The target is a bacterial carboxymuconolactone decarboxylase-like domain-containing protein.

Target sequence: MATVEMIEYEKASPEVREVYDDIMATRNIDWVNNFWKVLAVQPELLRRTWNGVKEVMAPGAIDALTKEMLYVAVSVGNACKYCINSHTAAARKKGMSEAMLAELMAVVAMANQTNALANGFQIHLDDAFQNGGQTPE

Starting minibinder sequence: VSEAALERIHEIAERLAAALGALEASGAGPDSPEEREVARLAQEYSEMTEEERAVFRRNNPELSERVLKFRIAYYFYRKAQRERDEADQ

Predicted starting complex, target first:
């Protein structure tokens, strides 16, 4: 059970419905997920968060599908079950295959493993990775 | 959902199908009476509960897709119109 009551569209104020309508139109869907319905208890927080997500996740130097896969990777690293599931669904809608999902998870797992090894052994940063990667001599 | 809700869902579906059909047949453009009628009915649909909308989508899969396409196009059209009006003040 969420820590606050979720606000359904049909009970929402006009200012909340305005954000909900923008979410649905931008995402090409006819429903609003529970994350937004929880944030709607504070309409300005809802609006600010949605505008931020919309700006960040729009296609740019990185395409929209790749942005969703990055989001899944971060969500796995942070162990956010809701975020993992919602962004995996978004990535699939944008064309992520099951093979891509498997590779994504393999990369995340390998990164966690090698990060743990690097941290555990307290590896010093190589000179090649310092000051723009230049090595003396 | 109740039997009364099922009747309302059926009625809205019939009215939406008729209004969309009329709009498509007429070829009417933005701000037409045909477009405003579809928009009005689409708003009634949006104000149903999520459970009622789920029943609507299950019982009317093709119509629900047509309604969604209309809602998105209409939303962006109205948004762009508001932005132009604000720039002109």
């Amino acid at each position: 059970m969420a820590t606050v009551e979720m606000i359904e569209y049909e009970k929402a104020s006009p200012e909340v419905r305005e954000v909900y309508d923008d979410i649905m139109a931008t995402r090409n869907i006819d429903w609003v997920n529970n994350f937004w319905k929880v944030l709607a208890v504070q309409p300005e927080l809802l609006r600010r968060t949605w505008n931020g997500v919309k700006e960040v996740m729009a296609p740019g130097a990185i395409d929209a599908l790749t942005k969703e896969m990055l989001y899944v990777a971060v969500s796995v690293g942070n162990a956010c079950k809701y975020c993992i599931n919602s962004h995996t669904a978004a990535a699939r809608k944008k064309g992520m295959s099951e093979a891509m999902l498997a590779e994504l998870m393999a990369v995340v797992a390998m990164a966690n493993q090698t990060n743990a090894l690097a941290n555990g052994f307290q590896i010093h940063l190589d000179d090649a990775f310092q000051n723009g990667g230049q090595t003396p001599e | 959902v109740s039997e009364a809700a099922l009747e309302r869902i059926h009625e809205i579906a019939e009215r939406l199908a008729a209004a969309l059909g009329a709009l498509e047949a007429s070829g009417a453009g933005p701000d037409s009476p045909e477009e405003r009628e579809v928009a009005r009915l689409a708003q009634e649909y949006s104000e149903m509960t999520e459970e009622e909308r789920a029943v609507f989508r299950r019982n009317n899969p093709e119509l629900s897709e047509r309604v969604l396409k209309f809602r998105i196009a209409y939303y962006f059209y109205r948004k762009a119109q508001r932005e132009r009006d604000e720039a002109d003040q």

All structures here are computed, and each outcome comes from comparing predicted interfaces, not from measurement.

The first candidate is K79Y, in the binder's fourth helix, where Lys79 only grazes the target's Asp22. Predicted affinity decreases sharply, and the starting sequence remains the working design. The variant cannot be placed reliably on the target, so the cause is uncertain, though a rigid ring may fit less easily than a flexible lysine.

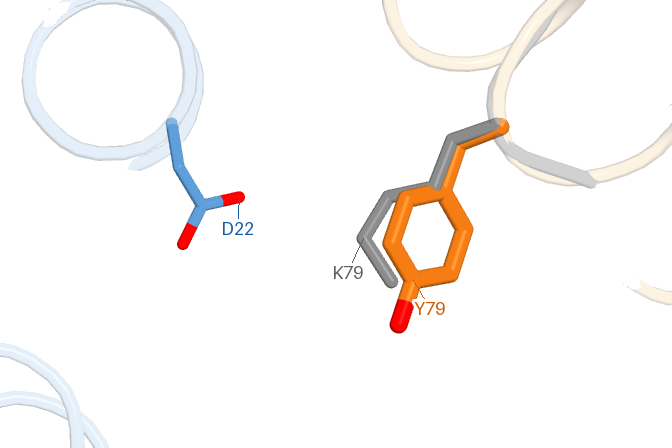
K79Y is shown beside the target's Asp22, with the old side chain in gray, the new one in orange and the target residue in blue. In every panel, a dashed line is a polar contact in that particular model; a bond that most other predictions lack is treated as absent in the text.

L68H, in the same helix, replaces a leucine that rests against Ile29 and Asp30 in a target loop. This candidate underperforms in silico. Histidine keeps both contacts and adds packing and a hydrogen bond with the target's Asn28, but the binder's Ile72 loses its own contact with that residue. The new bond probably does not make up for disturbed nonpolar packing.

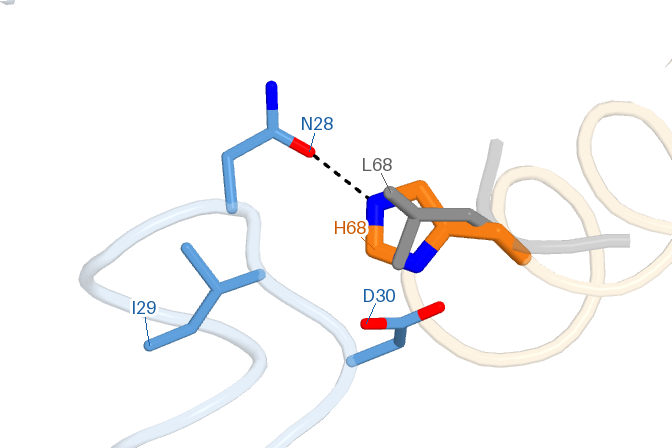
L68H appears with the target's Asn28, Ile29 and Asp30.

In the third helix, E50L changes a glutamate that lightly brushes the target's Glu8, Glu10 and Trp31. The substitution is predicted to destabilize the complex. No dependable binding arrangement emerges, and the glutamate's faint contacts do not explain the loss.

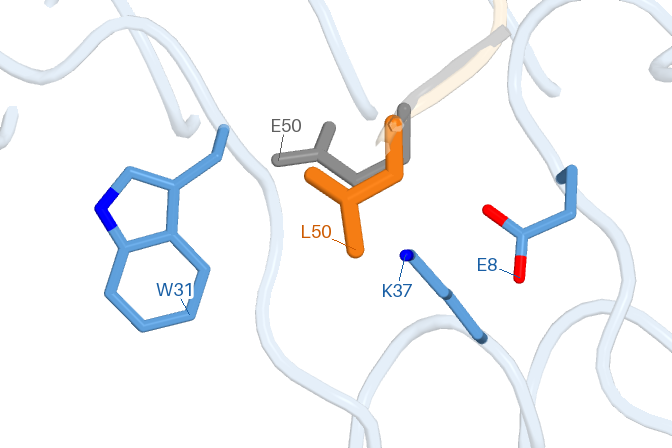
E50L is drawn with Glu8, Trp31 and Lys37 of the target.

Next comes Y75N. The binder's Tyr75, on the fourth helix, lies across Asp21, Asp22 and Ala25 of a target helix and hydrogen-bonds to Asp22. The candidate underperforms by a wide margin in silico, and its position on the target is uncertain. Asparagine can form hydrogen bonds too, but it likely lacks the reach and broad surface that tyrosine supplies.

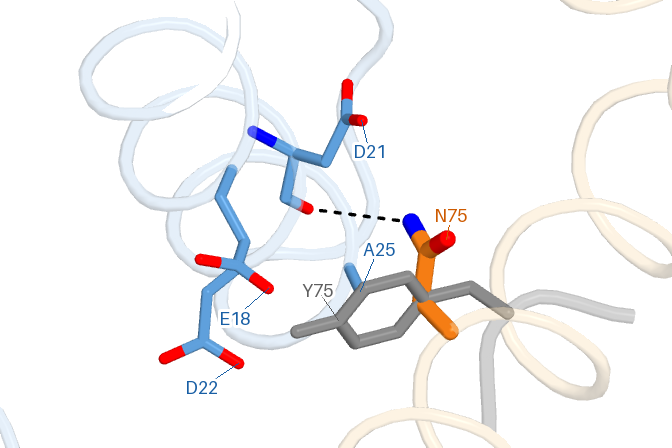
Y75N is shown with the target's Glu18, Asp21, Asp22 and Ala25.

A28G alters a binder loop residue that has no lasting contact with the target. Predicted affinity is essentially unchanged, so alanine stays. Glycine does not engage the target either, which probably explains the indifference.

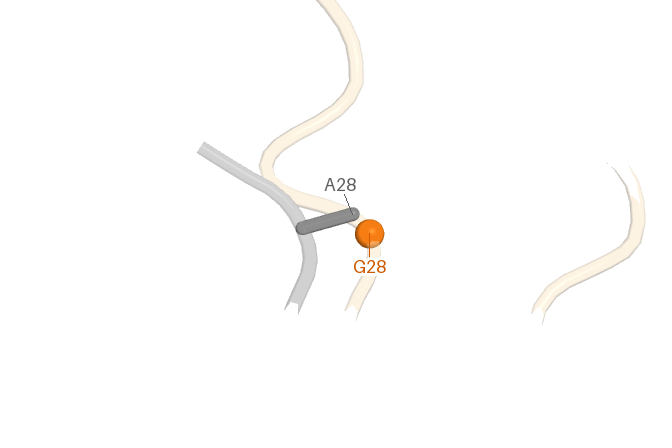
A28G is shown with no target residue near enough to draw.

E47M, in the second helix, replaces a glutamate that forms a salt bridge with the target's Arg17. Predicted affinity increases, and this candidate becomes the working design. Methionine packs against Tyr9, Glu10 and Arg17 of the target. A salt bridge exposed to water often yields little net energy, so a flexible, nonpolar side chain covering more of this patch may be the better trade.

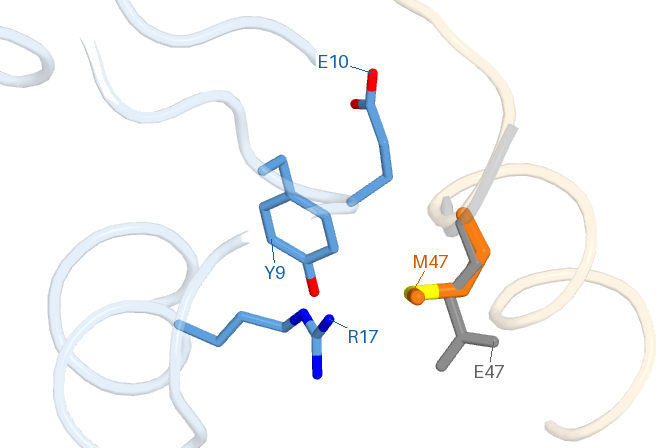
E47M appears alongside the target's Tyr9, Glu10 and Arg17.

With Met47 in place, L68D changes the binder leucine that lies against the target's Ile29 and Asp30. The substitution is predicted to destabilize the complex severely, leaving no trustworthy placement for the binder. Aspartate offers little nonpolar surface to Ile29, and its negative charge would plausibly repel Asp30.

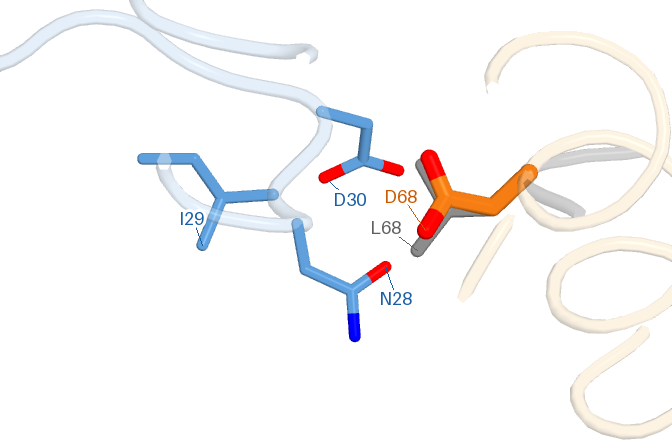
L68D is overlaid on the working design's pose, with the target's Asn28, Ile29 and Asp30.

K79A shortens the binder lysine that just reaches the target's Asp22. The result underperforms the working design in silico. Alanine makes no persistent contact, and since tyrosine also fares poorly here, lysine may contribute a loose attraction to the acidic target surface nearby.

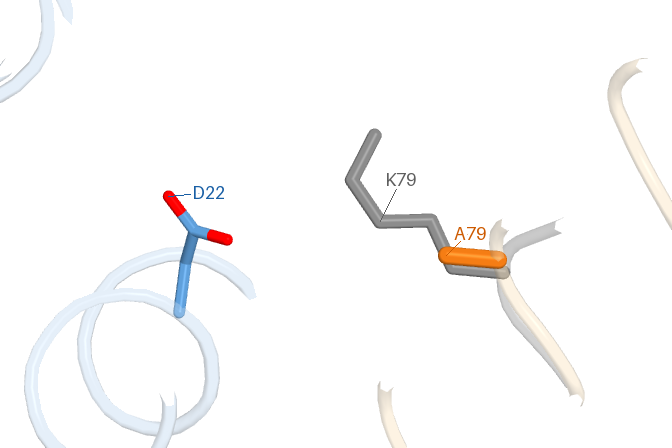
K79A is drawn near Asp22 of the target.

F76A removes a ring on the binder's fourth helix that sits against the target's Ala25. A large decrease in predicted affinity follows. The new alanine has no steady hold on the target, and the binder's Lys79 now lies near the target's Lys54, another positive charge. Lost hydrophobic packing is the simplest explanation, while the role of the charge pairing is unclear.

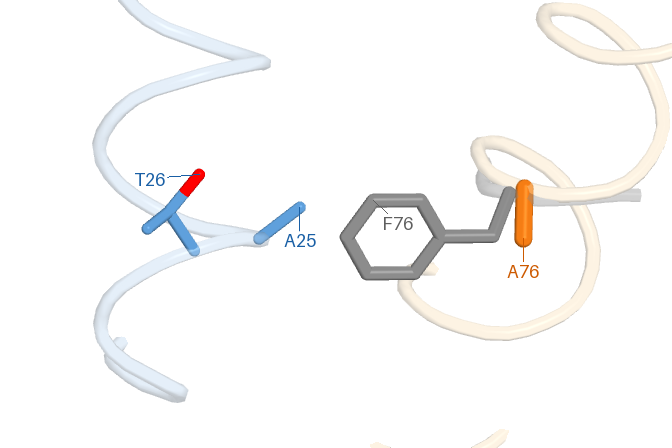
F76A is shown with the target's Ala25 and Thr26.

L68Y puts an aromatic side chain where the binder's leucine meets Ile29 and Asp30 of the target. In silico, it underperforms heavily, and no reliable complex is found. Tyrosine may be too bulky for this spot. Taken with histidine and aspartate, it suggests that the target loop prefers a nonpolar partner of moderate size.

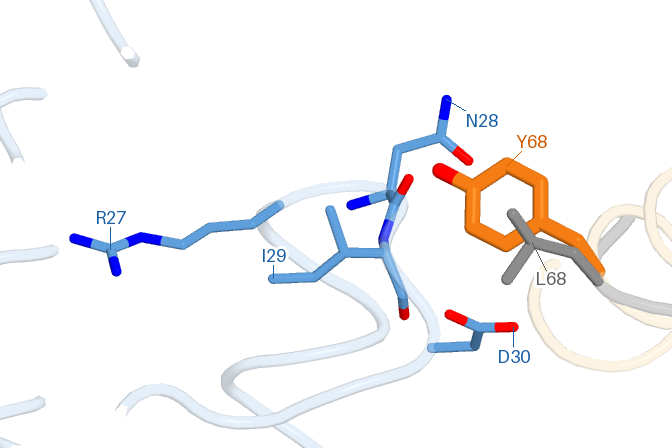
L68Y is overlaid on the working design's pose, with the target's Arg27, Asn28, Ile29 and Asp30.

M48H changes a binder loop methionine that only skims the target's Glu10. Predicted affinity holds about level, and the substitution is not kept. Histidine makes the same marginal contact, so neither side chain seems to contribute much.

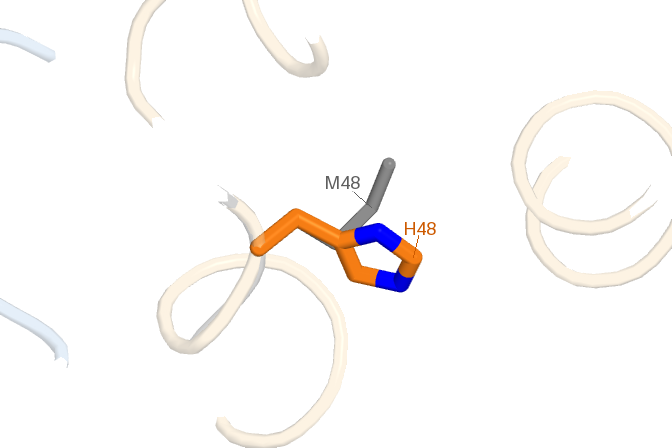
M48H is pictured without target residues, as none is close enough to draw.

F76Y adds a hydroxyl to the binder ring that covers the target's Ala25. The candidate performs on a par with the working design in silico, and phenylalanine stays. Tyrosine preserves the Ala25 contact, although the binder's Met47 no longer packs against the target's Tyr9. Set beside F76A, this points to the ring as the useful feature.

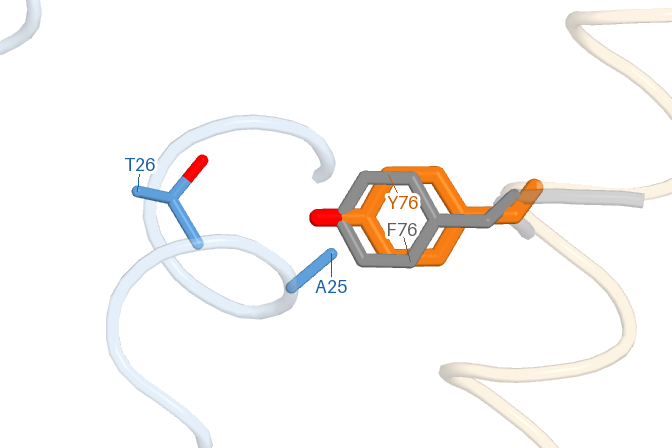
F76Y appears beside Ala25 and Thr26 of the target.

In the third helix, R57Y replaces an arginine that both leans on the target's Asp30 and forms a salt bridge with it. Predicted affinity decreases steeply, and the binder's placement becomes uncertain. A neutral tyrosine cannot reproduce the charge pairing, which appears to matter more here than it does at binder position 47.

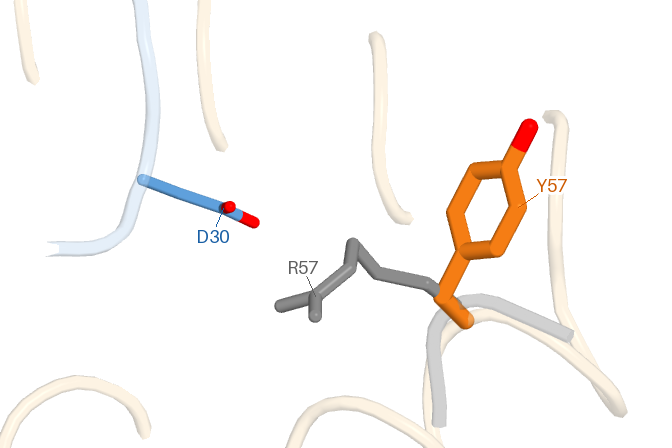
R57Y is drawn with the target's Asp30.

Y75A trims away the binder tyrosine that spans the target's Asp21, Asp22 and Ala25 and hydrogen-bonds to Asp22. This is predicted to destabilize the complex greatly, with no convincing bound arrangement. As with asparagine, the ring and its hydroxyl disappear together, so their likely contributions cannot be separated.

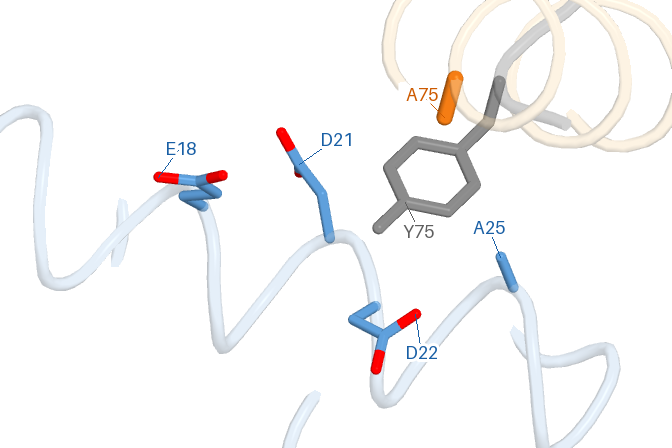
Y75A is shown with Glu18, Asp21, Asp22 and Ala25 of the target.

S46M lengthens a small residue on the binder's second helix that contacts the target's Tyr9. The candidate outperforms the working design in silico and takes its place. Methionine keeps the Tyr9 contact and also reaches the target's Met24, probably burying nonpolar surface that serine is too short to cover.

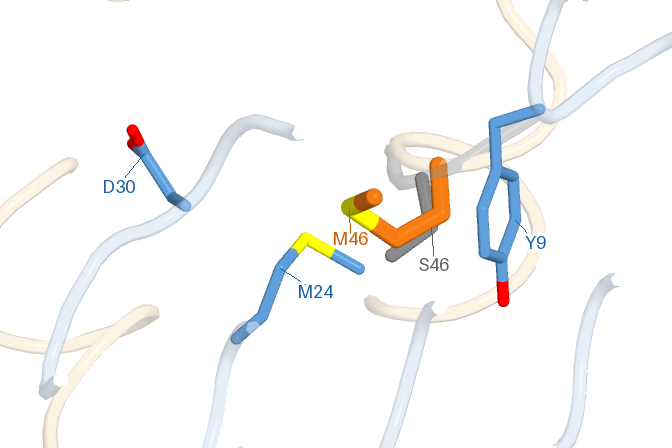
S46M appears with the target's Tyr9, Met24 and Asp30.

On that background, E50W replaces the binder glutamate at the fringe of the target's Glu8, Glu10 and Trp31. There is no appreciable change in predicted affinity, so glutamate remains. Tryptophan does settle against Trp31, but the added packing may only offset whatever the glutamate provides.

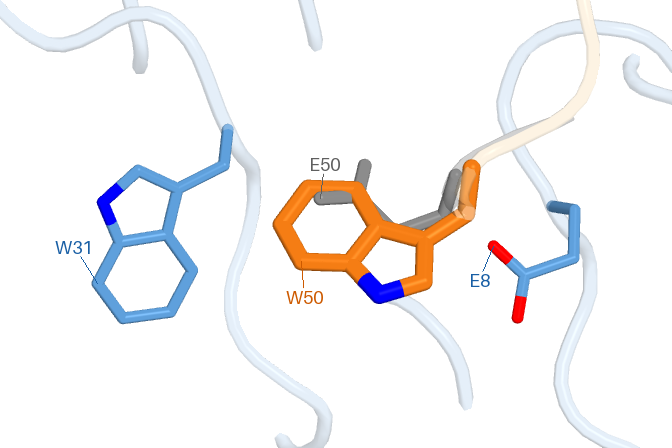
E50W is drawn beside the target's Glu8 and Trp31.

The best design overall is S46M/E47M. It far outperforms the starting sequence in silico, and its interface is predicted with confidence.

Final sequence: VSEAALERIHEIAERLAAALGALEASGAGPDSPEEREVARLAQEYMMMTEEERAVFRRNNPELSERVLKFRIAYYFYRKAQRERDEADQ

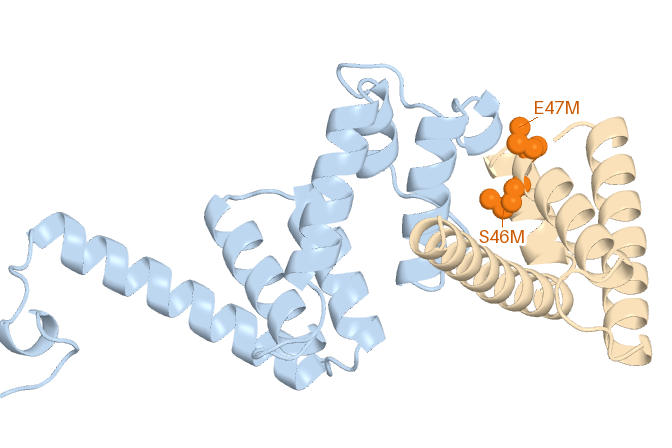
The whole final complex is shown with the target in pale blue, the binder in pale orange and the S46M/E47M side chains as orange spheres.

Against this target, the predictions favor long, flexible, nonpolar side chains at binder positions 46 and 47, where the methionines together cover the target's Tyr9, Glu10, Arg17 and Met24. They also favor aromatic rings over the target helix around Ala25: tyrosine at binder position 75, with its hydrogen bond to the target's Asp22, and either phenylalanine or tyrosine at 76. The target's Ile29 and Asp30 are best served by leucine at binder position 68, with arginine at 57 to pair with the aspartate. The binder's Arg53 forms a salt bridge with the target's Glu10, and its Ile72 rests on the target's Ala25 and Asn28, though neither position is varied here.

The changes to avoid in the binder are shrinking either ring, exchanging Arg57 for tyrosine, and putting a polar, charged or bulky residue at 68. Lysine is preferred to alanine or tyrosine at 79, even though it ends up near the target's Lys54, and leucine is disfavored at 50 for reasons the contacts do not reveal. The substitutions at binder loop positions 28 and 48 make little difference. An extra contact is not always enough: the predicted gains come from extending the second helix's packing while keeping the aromatic rings, Leu68 and Arg57 in place.